Side-chain swaps in a nanobody against Profilin-5

Target, Profilin-5: MSWQAYVDDHLLCDIEGQHLSAAAIVGHDGSVWAQSENFPELKPEEVAGMIKDFDEPGTLAPTGLFVGGTKYMVIQGEPGVVIRGKKGTGGITIKKTGMSLIIGIYDEPMTPGQCNMVVERLGDYLIEQGF

Starting nanobody (numbered sequentially, like the target, with no antibody scheme): QVQLVESGGGLVQAGGSLRLSCAASGFTVSDNLMGWYRQAPGKQRELVAAIPPSGSTAYADFVKGRFTISRGNAKNTVYLQMNSLSVEDTAVYYCATLEADRGSNSFIMYWGQGTQVTVSS

Structure prediction before any mutation:
């Protein structure tokens, strides 16, 4: 099973009739393990910013979270573990594991809670296996 | 069908080295998260080292730079070079890969049968 199947089957899956708009699994160095076809191209500085905020929580809040050049307002996350962002009626959840970042982007009618659930359950599983 | 076959274990003196191999079939090792785990008698199985598709390796804290995970993509094989071995490294070493279960929102680990590493003082 390739990492692409984790994106296609476990991140882009149907949750109460809804789906993430885009999803990816990337290494802490910014290398893409797998992504949806419509996932924006991450810039090295964007990934570095995410990692810095995980290491020093709150560093993205003054300037915003940028993903593929798109700015998200940083909202309440889980320091060192989850970064959450909002843009209009949509948003983004980023879950850090020992080796990866799991990223889900949603738009209405999907709720932030549905996005968090999909992204964080894969992240929790990887953490449980030591990844 | 996914198969993982470990080899290269054995008896070695403390301070010695061993190279473990994991031959994989039914999937491509470079497309998957591959890991080495170990289990000592009476203990839980624990991650030793991992190599994701990107090639950015990770190690458990107890490794302390003594082990190196690598892969030979042409041979569809994952390796664990183990140096400076001590008695505490005695365990069965398992190769593993992670597979998503499409039908149940769960994930499946595929395991080899393991190879015994015994370190004597």
């Amino acid at each position: 099973m390739s990492w692409q199947a984790y994106v296609d089957d476990h991140l882009l899956c149907d949750i109460e009739g809804q789906h993430l708009s885009a999803a990816a699994i990337v290494g802490h160095d910014g290398s893409v393990w797998a992504q949806s076809e419509n996932f924006p191209e991450l810039k090295p500085e964007e990934v570095a910013g995410m990692i810095k905020d995980f290491d020093e929580p709150g560093t993205l809040a003054p300037t915003g979270l940028f993903v593929g050049g798109t700015k998200y307002m940083v909202i309440q996350g889980e320091p060192g573990v989850v970064i959450r962002g909002k843009k209009g009626t949509g948003g983004i959840t980023i879950k850090k594991t020992g080796m990866s970042l799991i990223i889900g982007i949603y738009d209405e009618p999907m709720t932030p809670g549905q996005c968090n659930m999909v992204v964080e359950r894969l992240g929790d599983y990887l953490i449980e296996q030591g990844f | 069908q996914v198969q993982l076959v470990e080899s290269g274990g054995g008896l070695v003196q403390a301070g010695g080295s061993l190279r473990l191999s994991c031959a994989a079939s039914g999937f491509t090792v470079s497309d998957n998260l591959m890991g080495w785990y170990r289990q000592a008698p009476g203990k839980q199985r624990e991650l030793v080292a991992a190599i994701p598709p990107s090639g950015s390796t990770a190690y458990a804290d107890f490794v302390k730079g003594r082990f190196t995970i690598s892969r030979g993509n042409a041979k569809n094989t994952v390796y664990l070079q183990m140096n400076s071995l001590s008695v505490e490294d005695t365990a069965v070493y398992y190769c593993a890969t992670l597979e998503a279960d499409r039908g149940s929102n769960s994930f499946i680990m595929y395991w080899g049968q393991g190879t015994q590493v015994t370190v004597s003082s």

All structures and binding effects described here are computed predictions, and none has been measured.

Trial 1. Swapping binder proline 53 to serine, in CDR2, is predicted to impair binding. Pro53 rests against target Trp3, whereas the variant cannot be placed reliably on the target. A small polar side chain is probably a poor partner for that aromatic ring. The starting design remains the current lead.

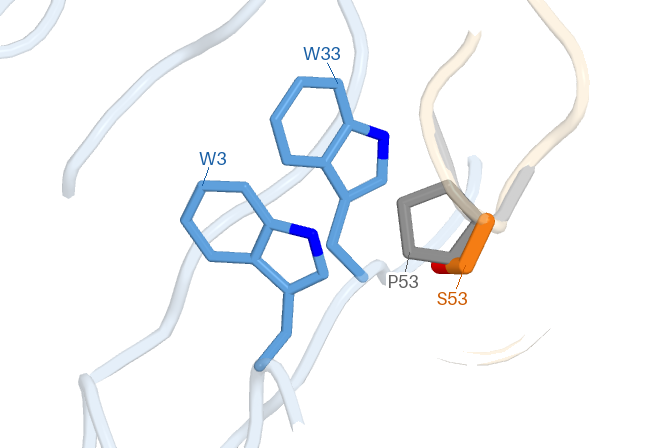
Proline 53 to serine beside target Trp3 and Trp33, with the old side chain gray, the new one orange and target residues blue. Here and below, any dashes link polar atoms that lie close in one sampled model; some don't hold up in repeat predictions, and the text doesn't count them.

Trial 2. With alanine 50 to methionine, in CDR2, the nanobody is predicted to bind worse, and the swap is dropped. Ala50 touches target Met99 and Phe131. The variant has no dependable bound model, but a space that suits a methyl group may be too tight for methionine.

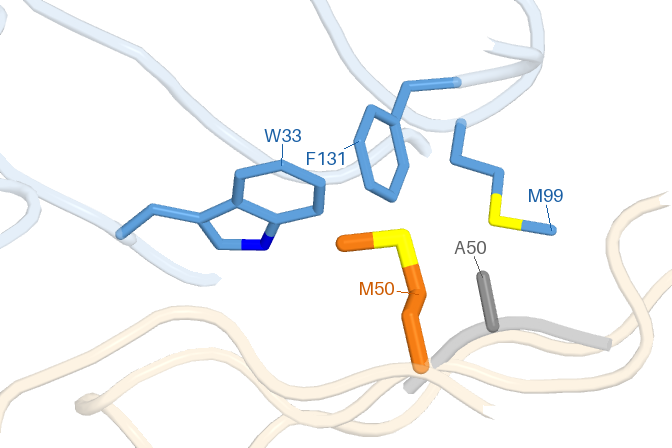
Alanine 50 to methionine, with target Trp33, Met99 and Phe131.

Trial 3. Two CDR2 swaps, proline 52 to phenylalanine and serine 54 to glycine, give a poorer predicted binder. In the current lead, Pro52 lies against target Trp33 and Ser54 hydrogen-bonds to target Ser31. The variant's placement is uncertain. Added bulk, a lost hydroxyl or a looser loop could each contribute, and neither swap is kept.

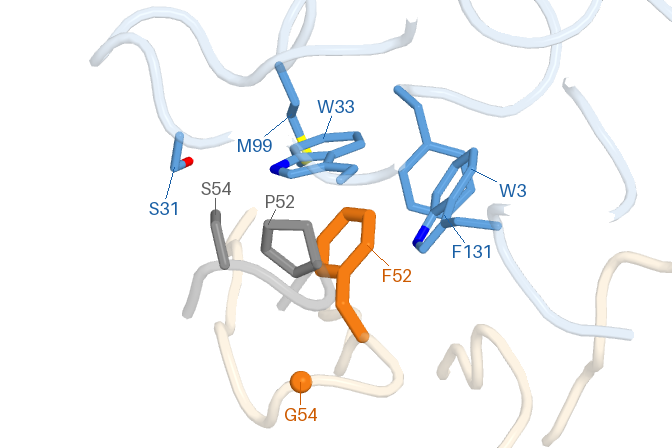
Proline 52 to phenylalanine and serine 54 to glycine, with target Ser31 and Trp33.

Trial 4. After phenylalanine 27 to methionine in CDR1 and alanine 58 to lysine in CDR2, predicted affinity is higher. Binder position 27 makes no lasting target contact in either form. Lys58 keeps alanine's contact with target Met99 and adds a hydrogen bond to the backbone of target Gly98, while binder Asp31 gains contact with target Ser2. Lysine's long stem and polar tip offer a plausible explanation, though the swaps are not tested separately. Both enter the current lead.

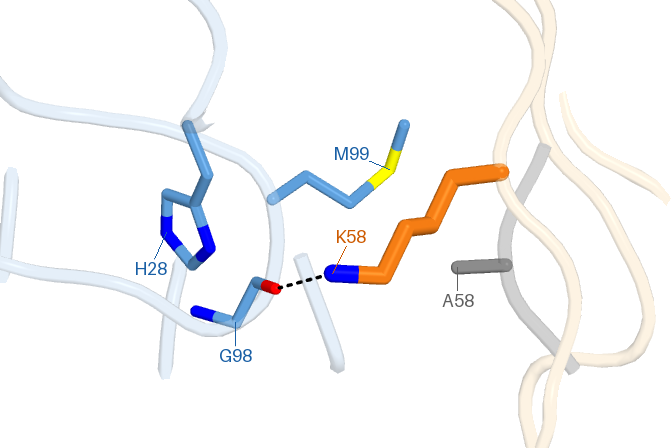
Alanine 58 to lysine, with target His28, Gly98 and Met99.

Trial 5. Leucine 33 to phenylalanine, in CDR1, is predicted to impair binding severely. Leu33 sits among target Trp3, Trp33 and Phe131, and no convincing complex emerges after the swap. This aromatic cluster may lack room for another rigid ring. Leu33 stays.

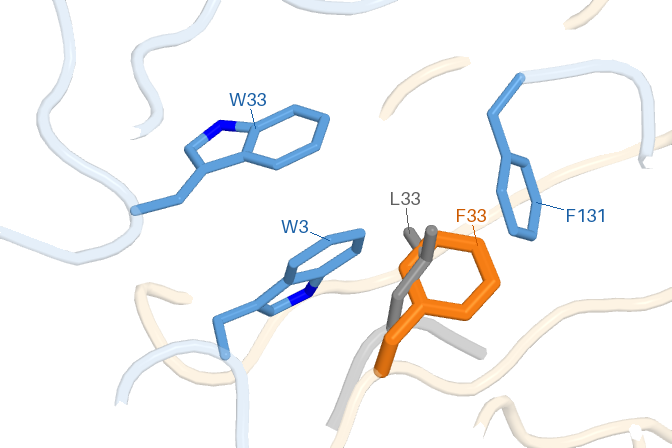
Leucine 33 to phenylalanine, with target Trp3, Trp33 and Phe131.

Trial 6. Asparagine 32 to phenylalanine in CDR1, with leucine 98 to tryptophan in CDR3, makes the design far less likely to bind, by the model. Asn32 hydrogen-bonds to the backbone of target Met1. Leu98 contacts target Trp3, Tyr6 and Tyr125, and its backbone bonds to Tyr6. The new contacts cannot be assigned, and either larger side chain could crowd the interface. Both are discarded.

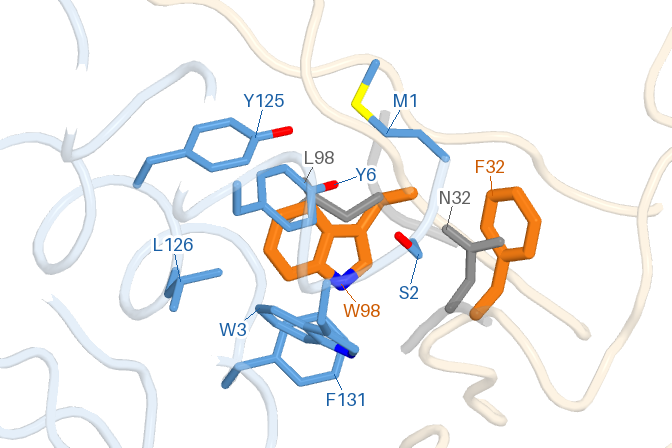
Asparagine 32 to phenylalanine and leucine 98 to tryptophan, with target Met1, Trp3, Tyr6 and Tyr125.

Trial 7. Serine 56 to tryptophan, in CDR2, lowers predicted affinity. In the current lead, Ser56 hydrogen-bonds to target Ser31. The variant settles into no clear arrangement, perhaps because a bulky ring fits poorly at this small polar contact. Ser56 is retained.

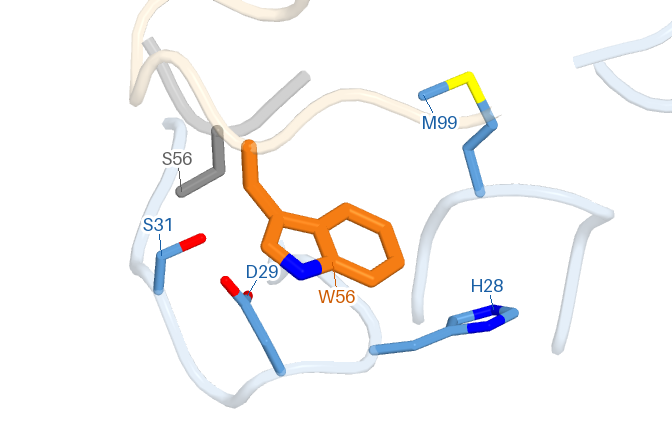
Serine 56 to tryptophan, with target His28, Asp29, Ser31 and Met99.

Trial 8. Combining leucine 33 to valine with phenylalanine 107 to isoleucine, in CDR3, yields a much poorer predicted binder. Leu33 meets the target's aromatic cluster, and Phe107 lies against target Tyr6, His10, Leu122 and Tyr125. Smaller side chains might leave gaps at either site, but there is no trustworthy structure to check. The current lead stands.

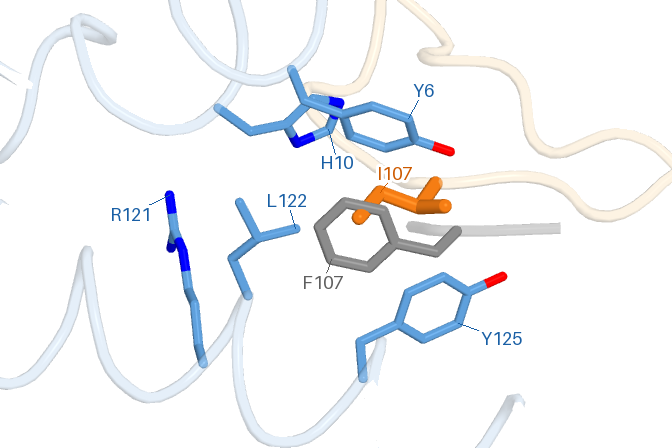
Phenylalanine 107 to isoleucine, with target Tyr6, His10, Leu122 and Tyr125.

Trial 9. With alanine 50 to methionine and lysine 58 to leucine, the nanobody is predicted to bind far worse. Both original residues touch target Met99, and the variant's contacts are unresolved. Met50 is already unfavorable alone in trial 2, and leucine cannot reproduce lysine's side-chain hydrogen bond to target Gly98, so both may contribute. Neither is kept.

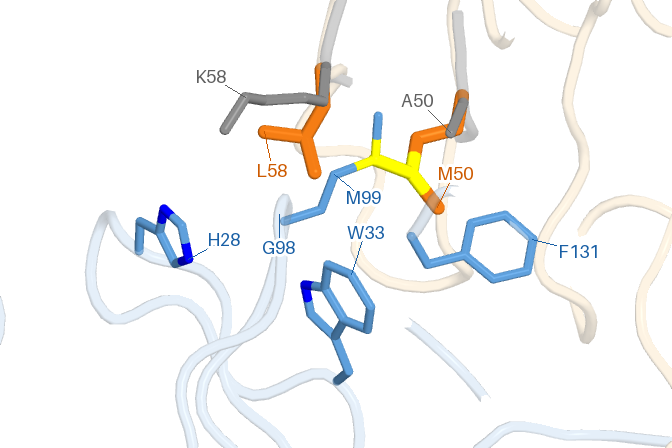
Alanine 50 to methionine and lysine 58 to leucine, with target Gly98, Met99 and Phe131.

Trial 10. Proline 53 to leucine is predicted to improve binding. Proline touches only target Trp3, while leucine also reaches Trp33. Elsewhere, the binder's Ser54 backbone bonds to target Trp33, Lys58 bonds to the backbone of target Gly130, and Ala100 meets target Ala5. Binder Asp31 loses its contact with target Ser2 and its bond to Trp3, and Asn32 loses its bond to target Met1. Together with the serine result, this suggests that position 53 benefits from nonpolar surface against the tryptophans. Leu53 joins the current lead.

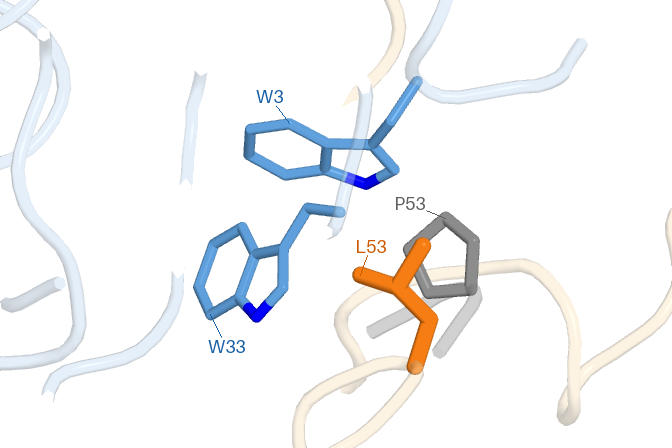
Proline 53 to leucine, with target Trp3 and Trp33.

Trial 11. For leucine 98 to asparagine, predicted affinity is much lower. Leu98 here contacts target Trp3, Tyr6, Tyr125, Leu126 and Phe131, whereas Asn98 makes a hydrogen bond to Tyr125. The nanobody shifts, gaining contacts with the target's first three residues, while binder Leu33 and Ala50 leave target Met99 and Pro52 leaves target Trp33. The polar bond apparently cannot replace the hydrophobic packing, and the swap is rejected.

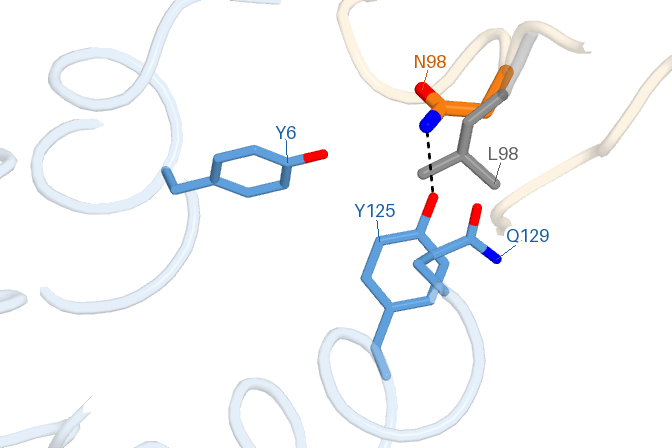
Leucine 98 to asparagine, with target Tyr6, Tyr125 and Gln129.

Trial 12. Leucine 33 to arginine plus serine 56 to aspartate is predicted to impair binding greatly. Leu33 now contacts target Trp3, Met99 and Phe131, while Ser56 only grazes target Asp29 and Met99. No reliable complex is found for the variant. Arginine could bury a charge among nonpolar groups, and aspartate could repel target Asp29. The current lead is unchanged.

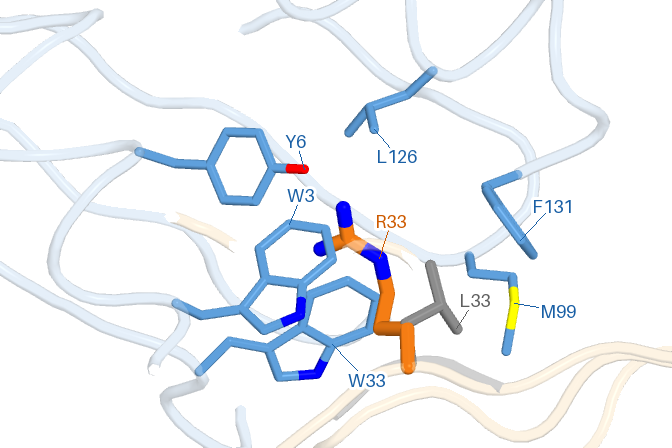
Leucine 33 to arginine, with target Trp3, Trp33, Met99 and Phe131.

Trial 13. Alanine 100 to leucine, in CDR3, gives a better predicted binder. Leu100 keeps the contacts with target Ala5 and Tyr6, including its backbone hydrogen bond to Tyr6, and extends to target His10. The longer side chain probably covers more of this helix. Binder Tyr37 gains contact with target Phe131, the Ser56 backbone bonds to target Asp29, and Glu99 bonds to the backbone of target Met1. Binder Ser106 loses its backbone bond to target His10. This variant becomes the current lead.

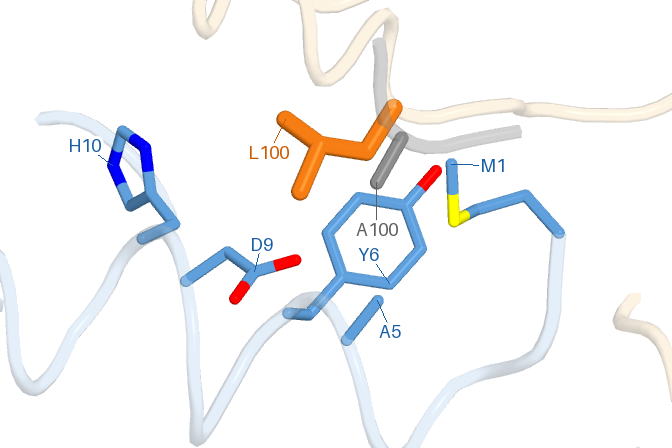
Alanine 100 to leucine, with target Ala5, Tyr6 and His10.

Trial 14. Glycine 55 to alanine in CDR2, with phenylalanine 107 to methionine, leaves the nanobody much less likely to bind, by the model. Gly55 only brushes target Asp29 and Ser31, while Phe107 contacts target Tyr6, His10, Leu122 and Tyr125. The variant's bound geometry is unclear. Losing either glycine's backbone freedom or the flat ring could matter, and both swaps are dropped.

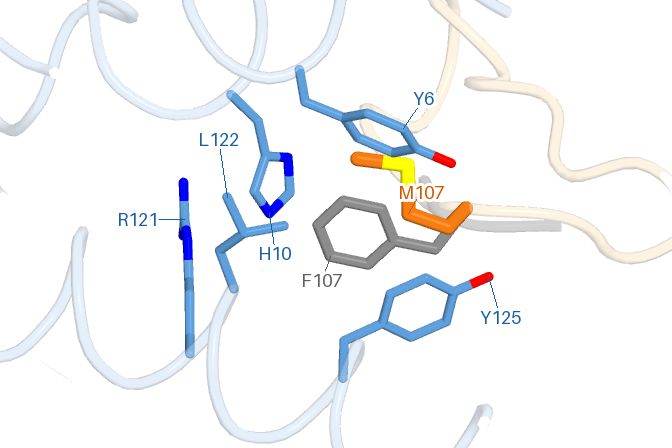
Phenylalanine 107 to methionine, with target Tyr6, His10, Leu122 and Tyr125.

Trial 15. With leucine 98 to alanine, the design is predicted to bind far worse. Leu98 nestles against target Trp3, Tyr6 and Tyr125, and the variant finds no credible fit. Alanine is nonpolar but presumably too short to span these rings. Leu98 stays.

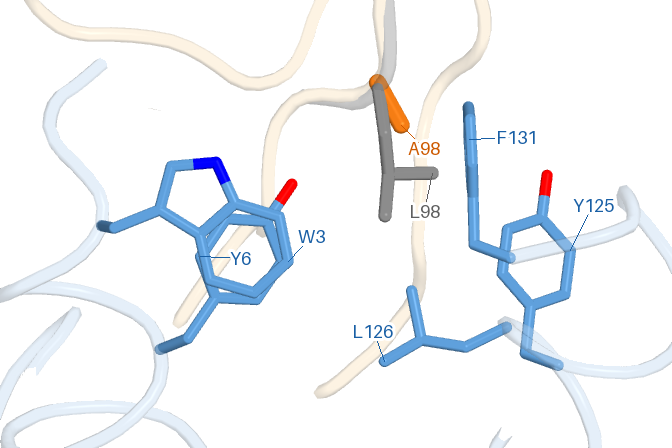
Leucine 98 to alanine, with target Trp3, Tyr6 and Tyr125.

Trial 16. Asparagine 32 to valine sharply lowers predicted affinity and is not kept. Both residues make only marginal contact with target Met1 and Trp3. Binder Tyr37 loses contact with target Phe131, and Leu100 with target Ala5, but these small changes do not explain so large an effect.

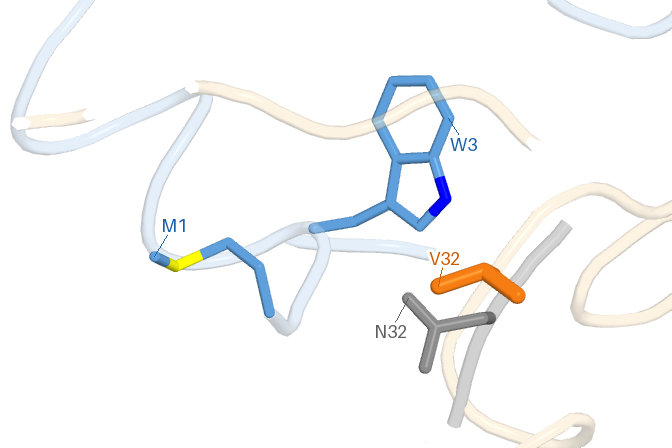
Asparagine 32 to valine, with target Met1 and Trp3.

Trial 17. Phenylalanine 107 to glutamine produces a far poorer predicted binder. The swap removes the ring that meets target Tyr6, His10, Leu122 and Tyr125, and the variant cannot be positioned with confidence. A flexible polar amide is probably a poor substitute in this largely nonpolar site. Phe107 is retained.

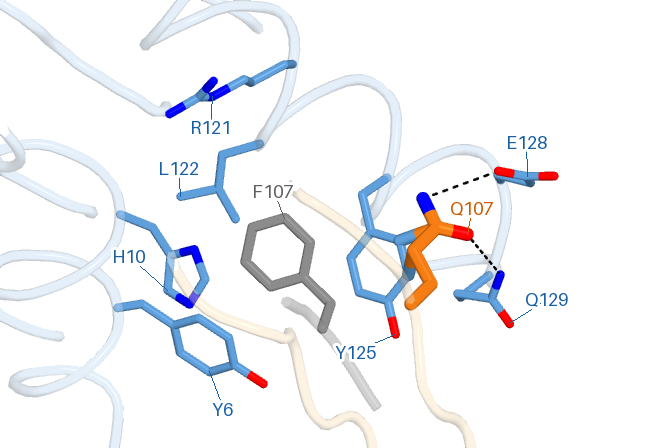
Phenylalanine 107 to glutamine, with target Tyr6, His10, Leu122 and Tyr125.

The best design overall comes from trial 13 and carries Met27, Leu53, Lys58 and Leu100. It is predicted to bind far better than the starting nanobody, with moderate confidence in the modelled interface.

Final sequence: QVQLVESGGGLVQAGGSLRLSCAASGMTVSDNLMGWYRQAPGKQRELVAAIPLSGSTKYADFVKGRFTISRGNAKNTVYLQMNSLSVEDTAVYYCATLELDRGSNSFIMYWGQGTQVTVSS

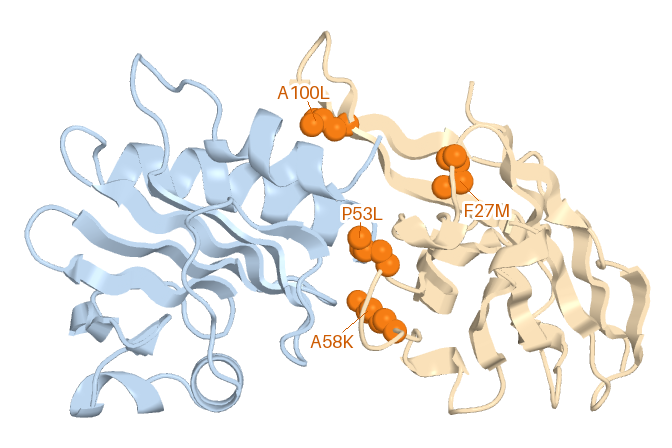
The final complex, with the target pale blue, the binder pale orange and side chains that differ from the start as orange spheres.

The predictions favor closely fitted hydrophobic side chains over Profilin-5's aromatic surface. Binder Leu33 and Leu98 cover the patch around target Trp3, with a small Ala50 beside target Met99 and Phe131, and the binder's Phe107 ring meets target Tyr6 and Tyr125. Leucine is also favored at binder position 53, against target Trp3 and Trp33, and at 100, along the helix bearing target His10. Polar contacts surround this core: binder Tyr37, Ser56 and Lys58 hydrogen-bond to target Gln129, Asp29 and Gly130 respectively, and binder Arg102 forms a salt bridge with target Asp9. Support for Lys58 comes only from paired swaps.

On the binder, the predictions disfavor added bulk at 33, 50 and 56, polar replacements at 53, 98 and 107, and a shorter side chain at 98. They also favor asparagine over valine at 32, despite how little that residue touches the target.